Side-chain changes in a nanobody modelled against a long-chain-fatty-acid–CoA ligase

The target, a long-chain-fatty-acid–CoA ligase from environmental samples (possibly a single domain of it): MAALGTKNRMGDEMDEFVEINGTRVEMAELAASVMSELLDRESCAPDDNFFLLGGDSLLAVTAARRLSQKAGRPVAAQDIFLNPTPDELGAFLRTTPVAAHQR

The starting binder, a nanobody (VHH): QVQLVESGGGLVQAGGSLRLSCAASGFTTSNYITWWYRQAPGKEREWVAAIVVSIGKIWYADSVKGRFTISRDNAKNTVYLQMNSLKPEDTAVYYCNVFLPIGRYDYELYWGQGTQVTVSA

Co-folded model of the target and the binder:
Amino acid sequence: MAALGTKNRMGDEMDEFVEINGTRVEMAELAASVMSELLDRESCAPDDNFFLLGGDSLLAVTAARRLSQKAGRPVAAQDIFLNPTPDELGAFLRTTPVAAHQR
Amino acid sequence: QVQLVESGGGLVQAGGSLRLSCAASGFTTSNYITWWYRQAPGKEREWVAAIVVSIGKIWYADSVKGRFTISRDNAKNTVYLQMNSLKPEDTAVYYCNVFLPIGRYDYELYWGQGTQVTVSA
């Protein structure tokens, strides 16, 4: 697990939430929100697969960009393929190192 | 230059089996995702199976789960779709697609030419 166990650990922090417009949002809910926006749905259940609901490779690129911006941590299109449900993507986001120095 | 070649399609009776191949050439990394899509006449293209080739993570569309198995042979840079218990509803042109990440938001996308699968009642 190259992404876990990296040096400069976040052992003192594993964020389950990010703040959006003054509101705390769980990572799985953030993932579901981005997925529903891109799929033009009202909502996505925690086990809904982005690609089964009509997502494709191009939408995955957009999802990665939006999630990276909103969660404040690196997300690549490949991460959407590896974690296609809100639950999986939320778990990935909670364990992904926060971008420590990037602008 | 990148090339994808599908093979293994054909005519088969319901209940039968076929194995499709997607052979990729023209790149040296295993860091890519292979998708199998299908398109029946008059229908939208739909994906059926996918594999993250580098680590072997796999998922299937519900309509084929339990019947189709995706696998890989990294030495041949080839991904396979084993299709068992075929139904007339599986009749379609099957395409492989390669999503090749070249940066965080940058990618190359390649399609094969398609291979026909016909399942007779």

The target site comprised helical residues, including Phe51, Ser57, Leu58, Val61, Ala64, Arg65, Gln78, Phe81, Leu82 and Glu88, and loop residues, including Pro74, Val75, Ala76 and Pro84. Numbering is sequential along each chain, rather than by an antibody scheme. All structures and binding effects were computed, and none was measured.

Trial 1 put leucine in place of Tyr107 in CDR3 of the starting binder, the initial running best, which could not be reliably positioned on the target. The change was expected to reduce affinity. The variant had no reliable pose either, so contacts offered no explanation.

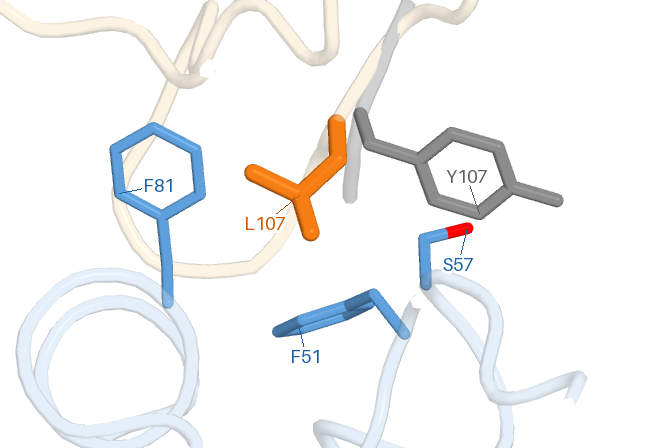
Leucine in place of Tyr107 near target Phe51, Ser57 and Phe81, with the old binder laid onto the new pose; in close-ups, old side chains are gray, new ones orange and target residues blue. Only one of the repeated predictions is pictured each time, with dashes for its possible hydrogen bonds; some don't hold up in repeat predictions, and the text doesn't count them.

Trial 2 combined alanine in place of Ile55 and serine in place of Lys57 (CDR2) with serines in place of Asn97 and Phe99 (CDR3), none of which had established contacts. Lower affinity was expected. The pose remained uncertain, and no single change could be blamed.

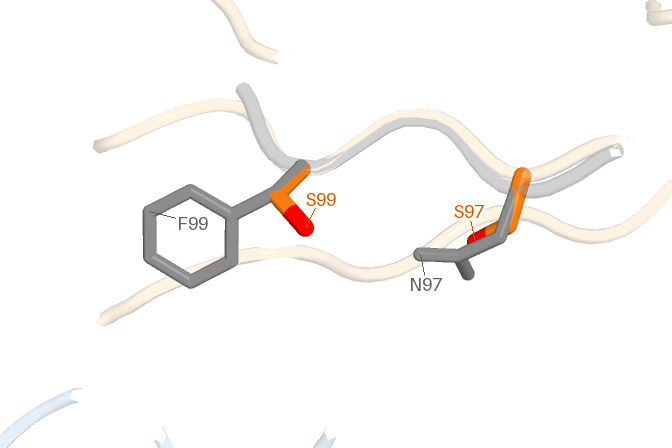
Serines in place of Asn97 and Phe99, with the old binder laid onto the new pose and no target residue close enough to draw.

Trial 3 introduced tyrosine in place of Ser54, a CDR2 residue with no known partner. This was expected to reduce affinity. The added ring did not settle the pose, leaving the cause unclear.

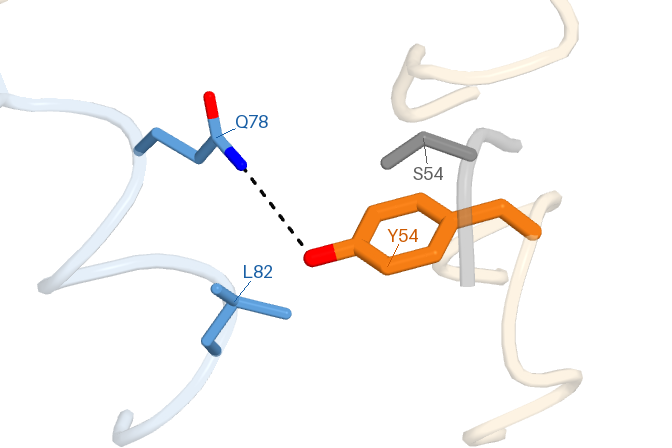
Tyrosine in place of Ser54, with target Gln78 and Leu82.

In trial 4, tyrosine stood in place of Trp35 in CDR1, whose contacts were likewise undefined. A reduction in affinity was expected, and the smaller aromatic gave no dependable pose to interpret.

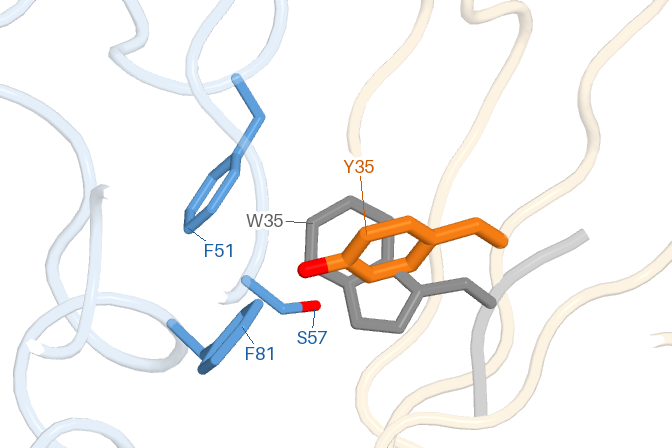
Tyrosine in place of Trp35, with target Phe51, Ser57 and Phe81.

Trial 5 tested glutamine in place of Trp59 in CDR2, also without assignable contacts. It was expected to reduce affinity, and the starting binder remained the running best. A large nonpolar surface had been removed, but the unresolved pose could not show whether that mattered.

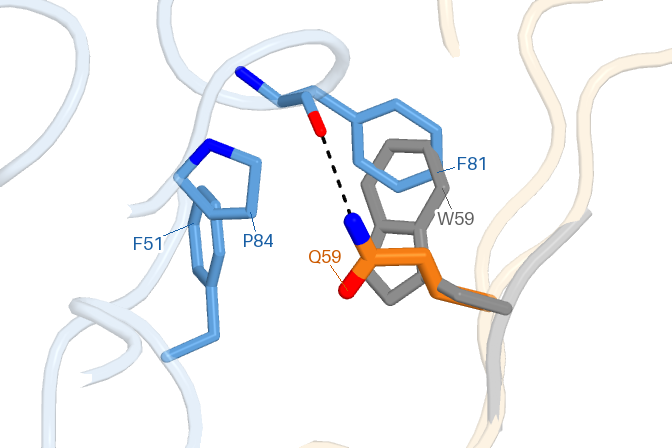
Glutamine in place of Trp59 near target Phe51, Phe81 and Pro84, with the old binder laid onto the new pose.

Trial 6 put valine in place of Ile33, a CDR1 residue with no established partner. The change was expected to enhance affinity and was carried forward. A credible pose emerged, with Val33 against target Phe81. One carbon shorter than isoleucine, valine may have let the binder sit closer to that ring.

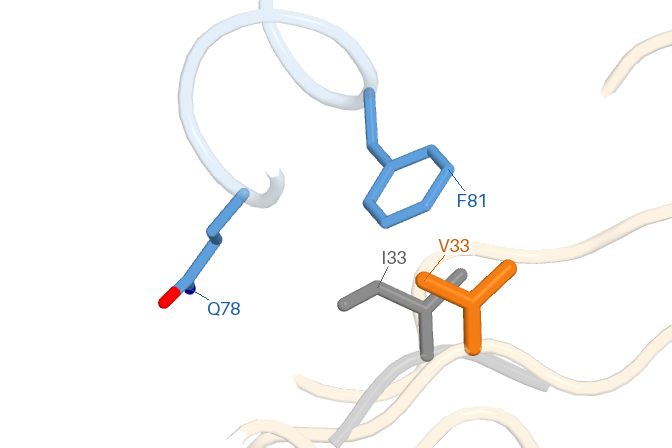
Valine in place of Ile33, with target Gln78 and Phe81.

Trial 7 introduced tyrosine in place of Arg104 in CDR3, which lay along target Pro74, Val75 and Ala76. Affinity was expected to be greatly enhanced, and the variant became the running best. Tyr104 kept that packing and hydrogen-bonded to target Asp79 and the backbone of Pro74 and Ala76, while its own backbone bonded to Gln78. Binder Trp59 also reached target Pro84, and binder Pro101 reached Gln78. The loop's exposed backbone probably suited the new hydrogen bonds, although removing a long, positively charged side chain may also have helped.

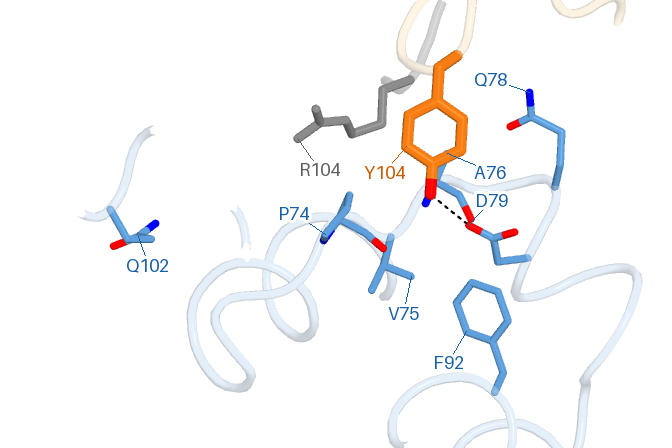
Tyrosine in place of Arg104, with target Pro74, Val75, Ala76, Gln78 and Asp79.

In trial 8, valine stood in place of Ile55, which rested on target Leu82. Enhanced affinity was expected, and the change was kept. Val55 still touched Leu82, while binder Pro101 drew back from target Gln78. The smaller branched side chain may have fitted more easily, but the contacts did not explain the gain.

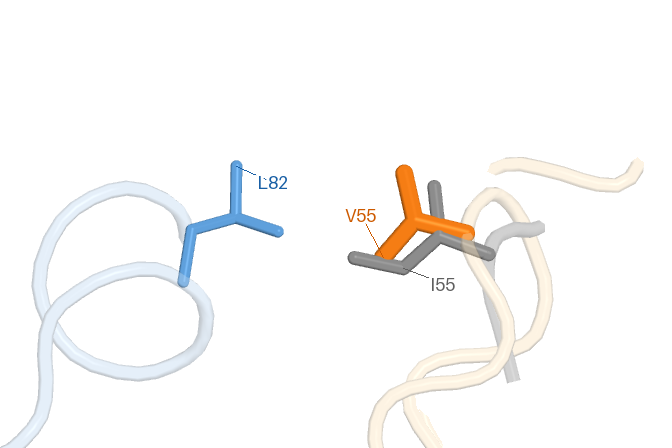
Valine in place of Ile55, with target Leu82.

Trial 9 tested leucine in place of Pro101, a CDR3 residue that only grazed target Gln78. Affinity was expected to stay about the same, and the change was not kept. Leu101 and binder Tyr104 both packed against Gln78, Tyr104 bonded to it through its backbone, and binder Tyr105 met target Ala76. However, binder Asn31 lost its hydrogen bond to Gln78, perhaps offsetting these gains.

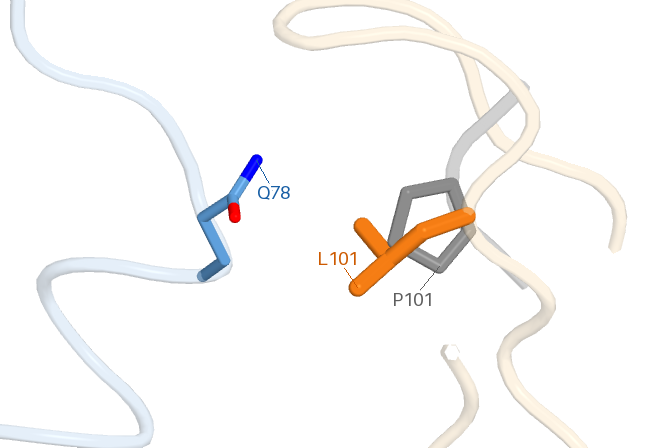
Leucine in place of Pro101, with target Gln78.

Trial 10 put threonine in place of Ile58, a CDR2 residue with no persistent target contact. This was expected to reduce affinity sharply. Thr58 also stayed clear of the target, but binder Trp47 left target Phe51, and Tyr104 lost its bonds to the backbone of target Pro74 and Val75, while binder Tyr105 gained packing on target Ala64 and Arg65. The effect was presumably indirect, through a shift in this design's pose.

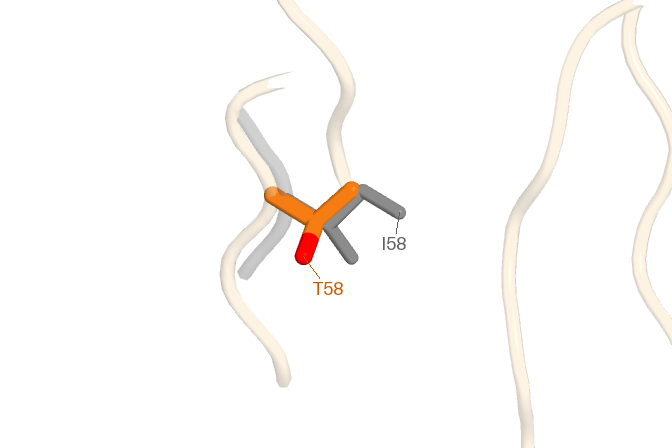
Threonine in place of Ile58, with no target residue close enough to draw.

Trial 11 introduced glutamine in place of Tyr104, which covered target Pro74, Val75 and Ala76 and hydrogen-bonded to their backbone and to Asp79. A large reduction in affinity was expected. Gln104 retained only packing on Ala76 and a bond to the Val75 backbone. New contacts from binder Trp47 to the target Phe51 backbone, and from binder Tyr105 to target Arg65 and Ser68, apparently could not replace the hold on the loop that this design relied on.

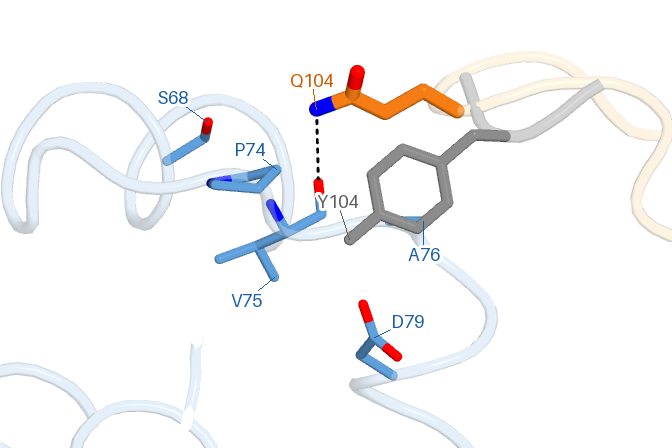
Glutamine in place of Tyr104, with target Ser68, Pro74, Val75, Ala76 and Asp79.

In trial 12, glutamate stood in place of Tyr107, which packed against target Leu58 and Val61. Affinity was expected to fall steeply. Glu107 touched only Val61, and binder Trp59 and Phe99 lost target Phe51 and Ser57, respectively. Binder Tyr104 also lost its bond to the target Ala76 backbone, though binder Val52 reached target Leu82. A charged group was probably a poor substitute for a ring on this nonpolar patch.

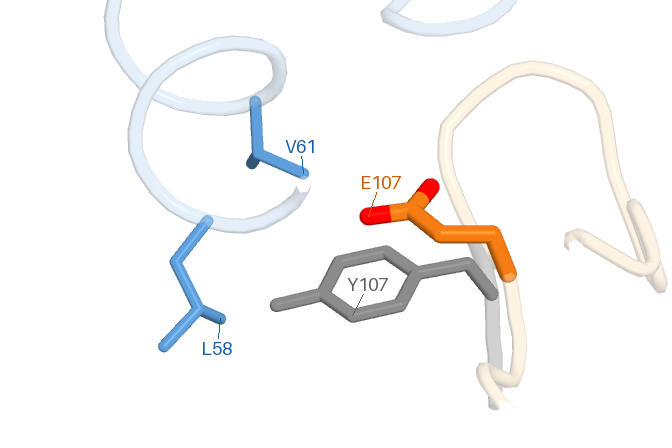
Glutamate in place of Tyr107, with target Leu58 and Val61.

Trial 13 combined aspartate in place of Ser30 (CDR1), threonine in place of Ile58, leucine in place of Pro101 and glutamine in place of Leu109 (CDR3). Ser30 and Ile58 had no lasting contacts, Pro101 grazed target Gln78, and Leu109 touched target Leu58. Together the changes were expected to enhance affinity, and all were carried forward. Leu101 packed on target Gln78 and Phe81, while Asp30, Thr58 and Gln109 made no sustained contact. Binder Phe99 exchanged target Ala77 for Leu58, and binder Tyr105 gained target Ala64. Tyr104 traded its bonds to the target Pro74 and Val75 backbone for a backbone-to-backbone bond with Ala77. No single change could be credited: alone, Leu101 had been neutral and Thr58 strongly unfavorable, so their effects appeared to depend on context.

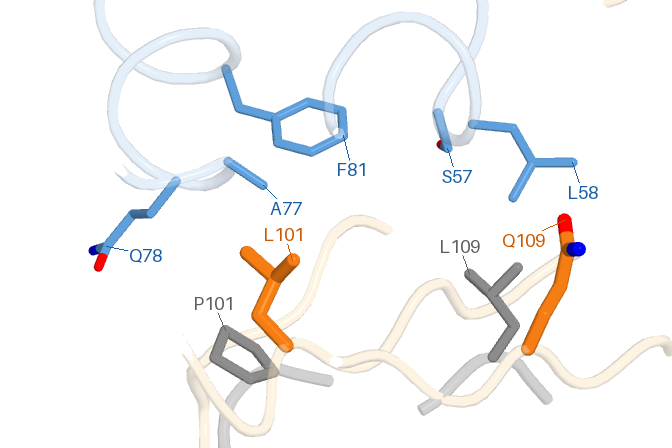
Leucine in place of Pro101 and glutamine in place of Leu109, with target Ser57, Leu58, Ala77, Gln78 and Phe81.

Trial 14 put arginine in place of Tyr105 in CDR3, which lay against target Ala64 and Arg65 and bonded to the Val75 backbone. The change was expected to reduce affinity. Arg105 found no stable partner, and binder Tyr104 lost its bond with target Ala77. Loss of the ring's packing was a likely cause, possibly compounded by repulsion from Arg65.

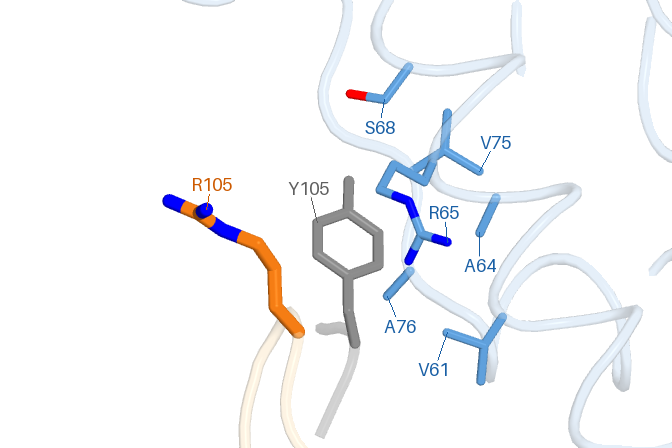
Arginine in place of Tyr105, with target Ala64, Arg65, Ser68 and Val75.

Trial 15 tested asparagine in place of Phe99, which nestled among target Ser57, Leu58, Val61 and Phe81. Greatly reduced affinity was expected. Asn99 hydrogen-bonded to Ser57 and binder Tyr107 moved against that serine, but binder Trp35 lost its own bond to it. A small amide probably could not fill this largely hydrophobic space.

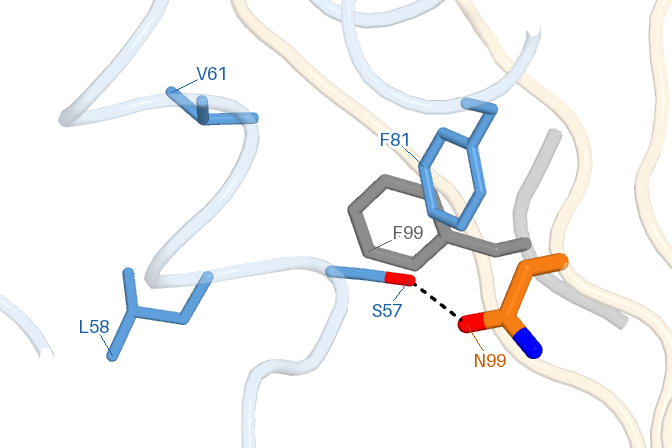
Asparagine in place of Phe99, with target Ser57, Leu58, Val61 and Phe81.

Trial 16 introduced methionine in place of Phe99, amid the same target residues. It too was expected to reduce affinity greatly. No reliable pose remained, suggesting that hydrophobicity alone was insufficient and that the flat, rigid ring mattered.

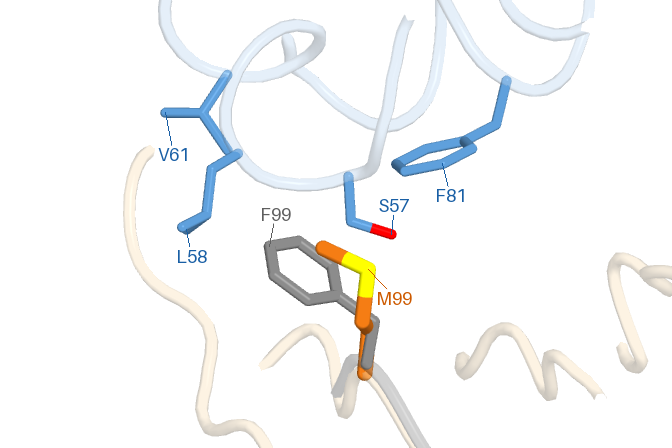
Methionine in place of Phe99, laid onto the earlier design's pose, with target Ser57, Leu58, Val61 and Phe81.

Trial 17 combined phenylalanine in place of Trp35, tryptophan in place of Val55, tyrosine in place of Trp59 and glutamate in place of Tyr105. On the target, Trp35 touched Phe51 and bonded to Ser57, Val55 touched Leu82, Trp59 covered Phe51 and Phe81, and Tyr105 engaged Ala64, Arg65 and Val75. The set was expected to reduce affinity severely. The pose became indeterminate, plausibly because several packing sites were disturbed at once.

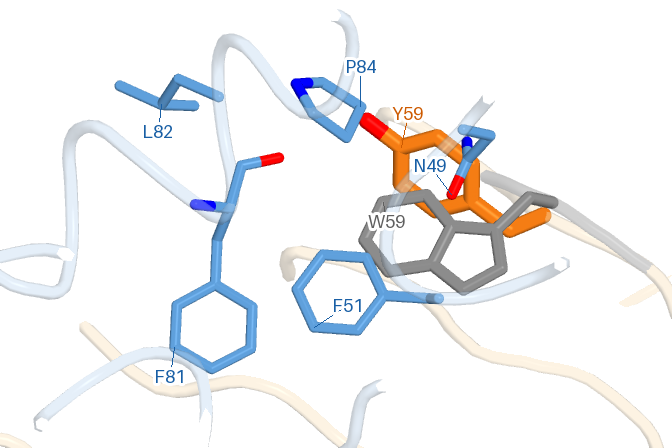
Tyrosine in place of Trp59, laid onto the earlier design's pose, with target Phe51, Phe81, Leu82 and Pro84.

In trial 18, aspartate stood in place of Tyr104, which lay along target Pro74, Val75 and Ala76 and shared a backbone hydrogen bond with Ala77. Little change in affinity was expected, and tyrosine was retained. Asp104 kept the Ala76 packing and the Ala77 bond. That bond needs no particular side chain and was absent when glutamine was tried, which may explain why the ring now seemed dispensable.

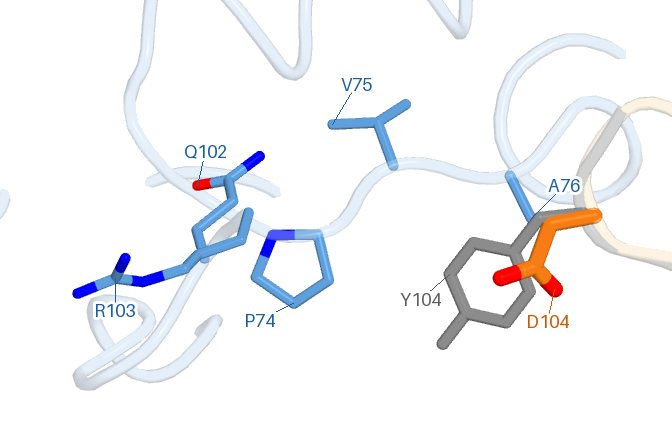
Aspartate in place of Tyr104, with target Pro74, Val75, Ala76, Gln102 and Arg103.

Trial 19 combined phenylalanine in place of Trp35, histidine in place of Lys57, valine in place of Trp59 and tryptophan in place of Tyr107. The two original tryptophans shared target Phe51, and Tyr107 covered target Leu58 and Val61. Lys57 packed on target Leu82 and Pro84, bonded to the Leu82 backbone and formed a salt bridge with Glu88. Affinity was expected to drop markedly. The variant could not be placed with confidence. As in trial 17, both tryptophans had been replaced, but their share of the loss was not isolated.

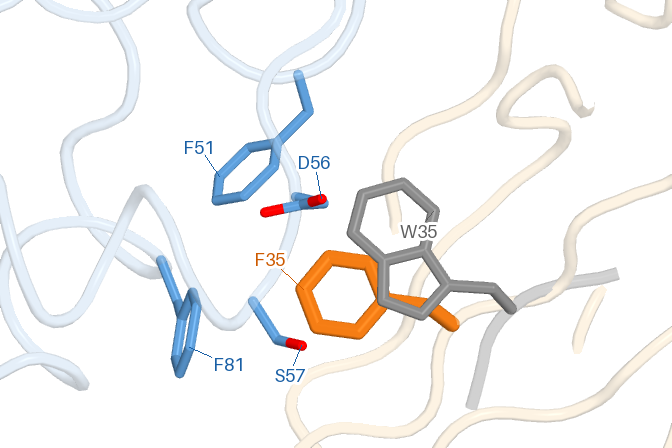
Phenylalanine in place of Trp35, with target Phe51, Asp56, Ser57 and Phe81.

The overall best design came from trial 13 and carried Asp30, Val33, Val55, Thr58, Leu101, Tyr104 and Gln109. It had a confidently modelled interface and was expected to have much higher affinity than the starting binder.

Its sequence: QVQLVESGGGLVQAGGSLRLSCAASGFTTDNYVTWWYRQAPGKEREWVAAIVVSVGKTWYADSVKGRFTISRDNAKNTVYLQMNSLKPEDTAVYYCNVFLLIGYYDYEQYWGQGTQVTVSA

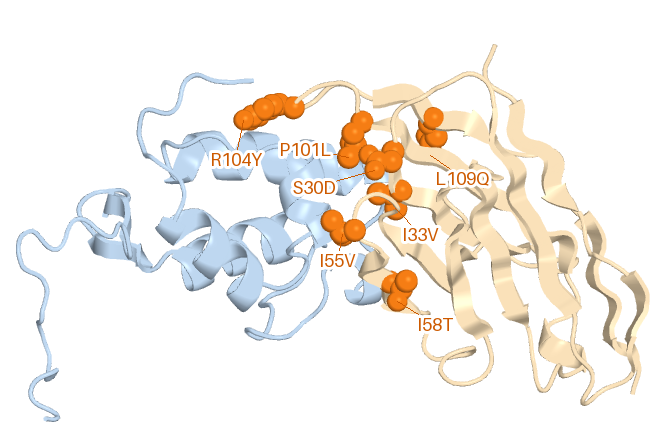
The whole final complex, with the target pale blue, the binder pale orange and side chains that differ from the start shown as orange spheres.

Overall, the predictions favored aromatic and compact nonpolar side chains on this target's hydrophobic surface. Binder Phe99 sat centrally among target Ser57, Leu58, Val61 and Phe81, with binder Val33, Val52, Trp59 and Leu101 also surrounding Phe81. Binder Trp35, Trp59 and framework Trp47 covered target Phe51. Tyrosines were favored at binder position 107, over target Leu58 and Val61, and at 105, beside target Ala64 and Arg65. Valine was preferred to isoleucine at binder positions 33 and 55. At the edge, binder Lys57 paired with target Glu88, though it was never changed alone. Binder position 104 held the target loop from Pro74 to Ala76, where tyrosine was favored over arginine and glutamine, and aspartate was tolerated in the design with the backbone bond to Ala77.

The predictions argued against replacing the ring at binder position 99 with a polar or flexible side chain, and against glutamate or leucine at 107 and arginine at 105. They also disfavored sets of changes that removed both Trp35 and Trp59, and threonine at 58 without its accompanying changes.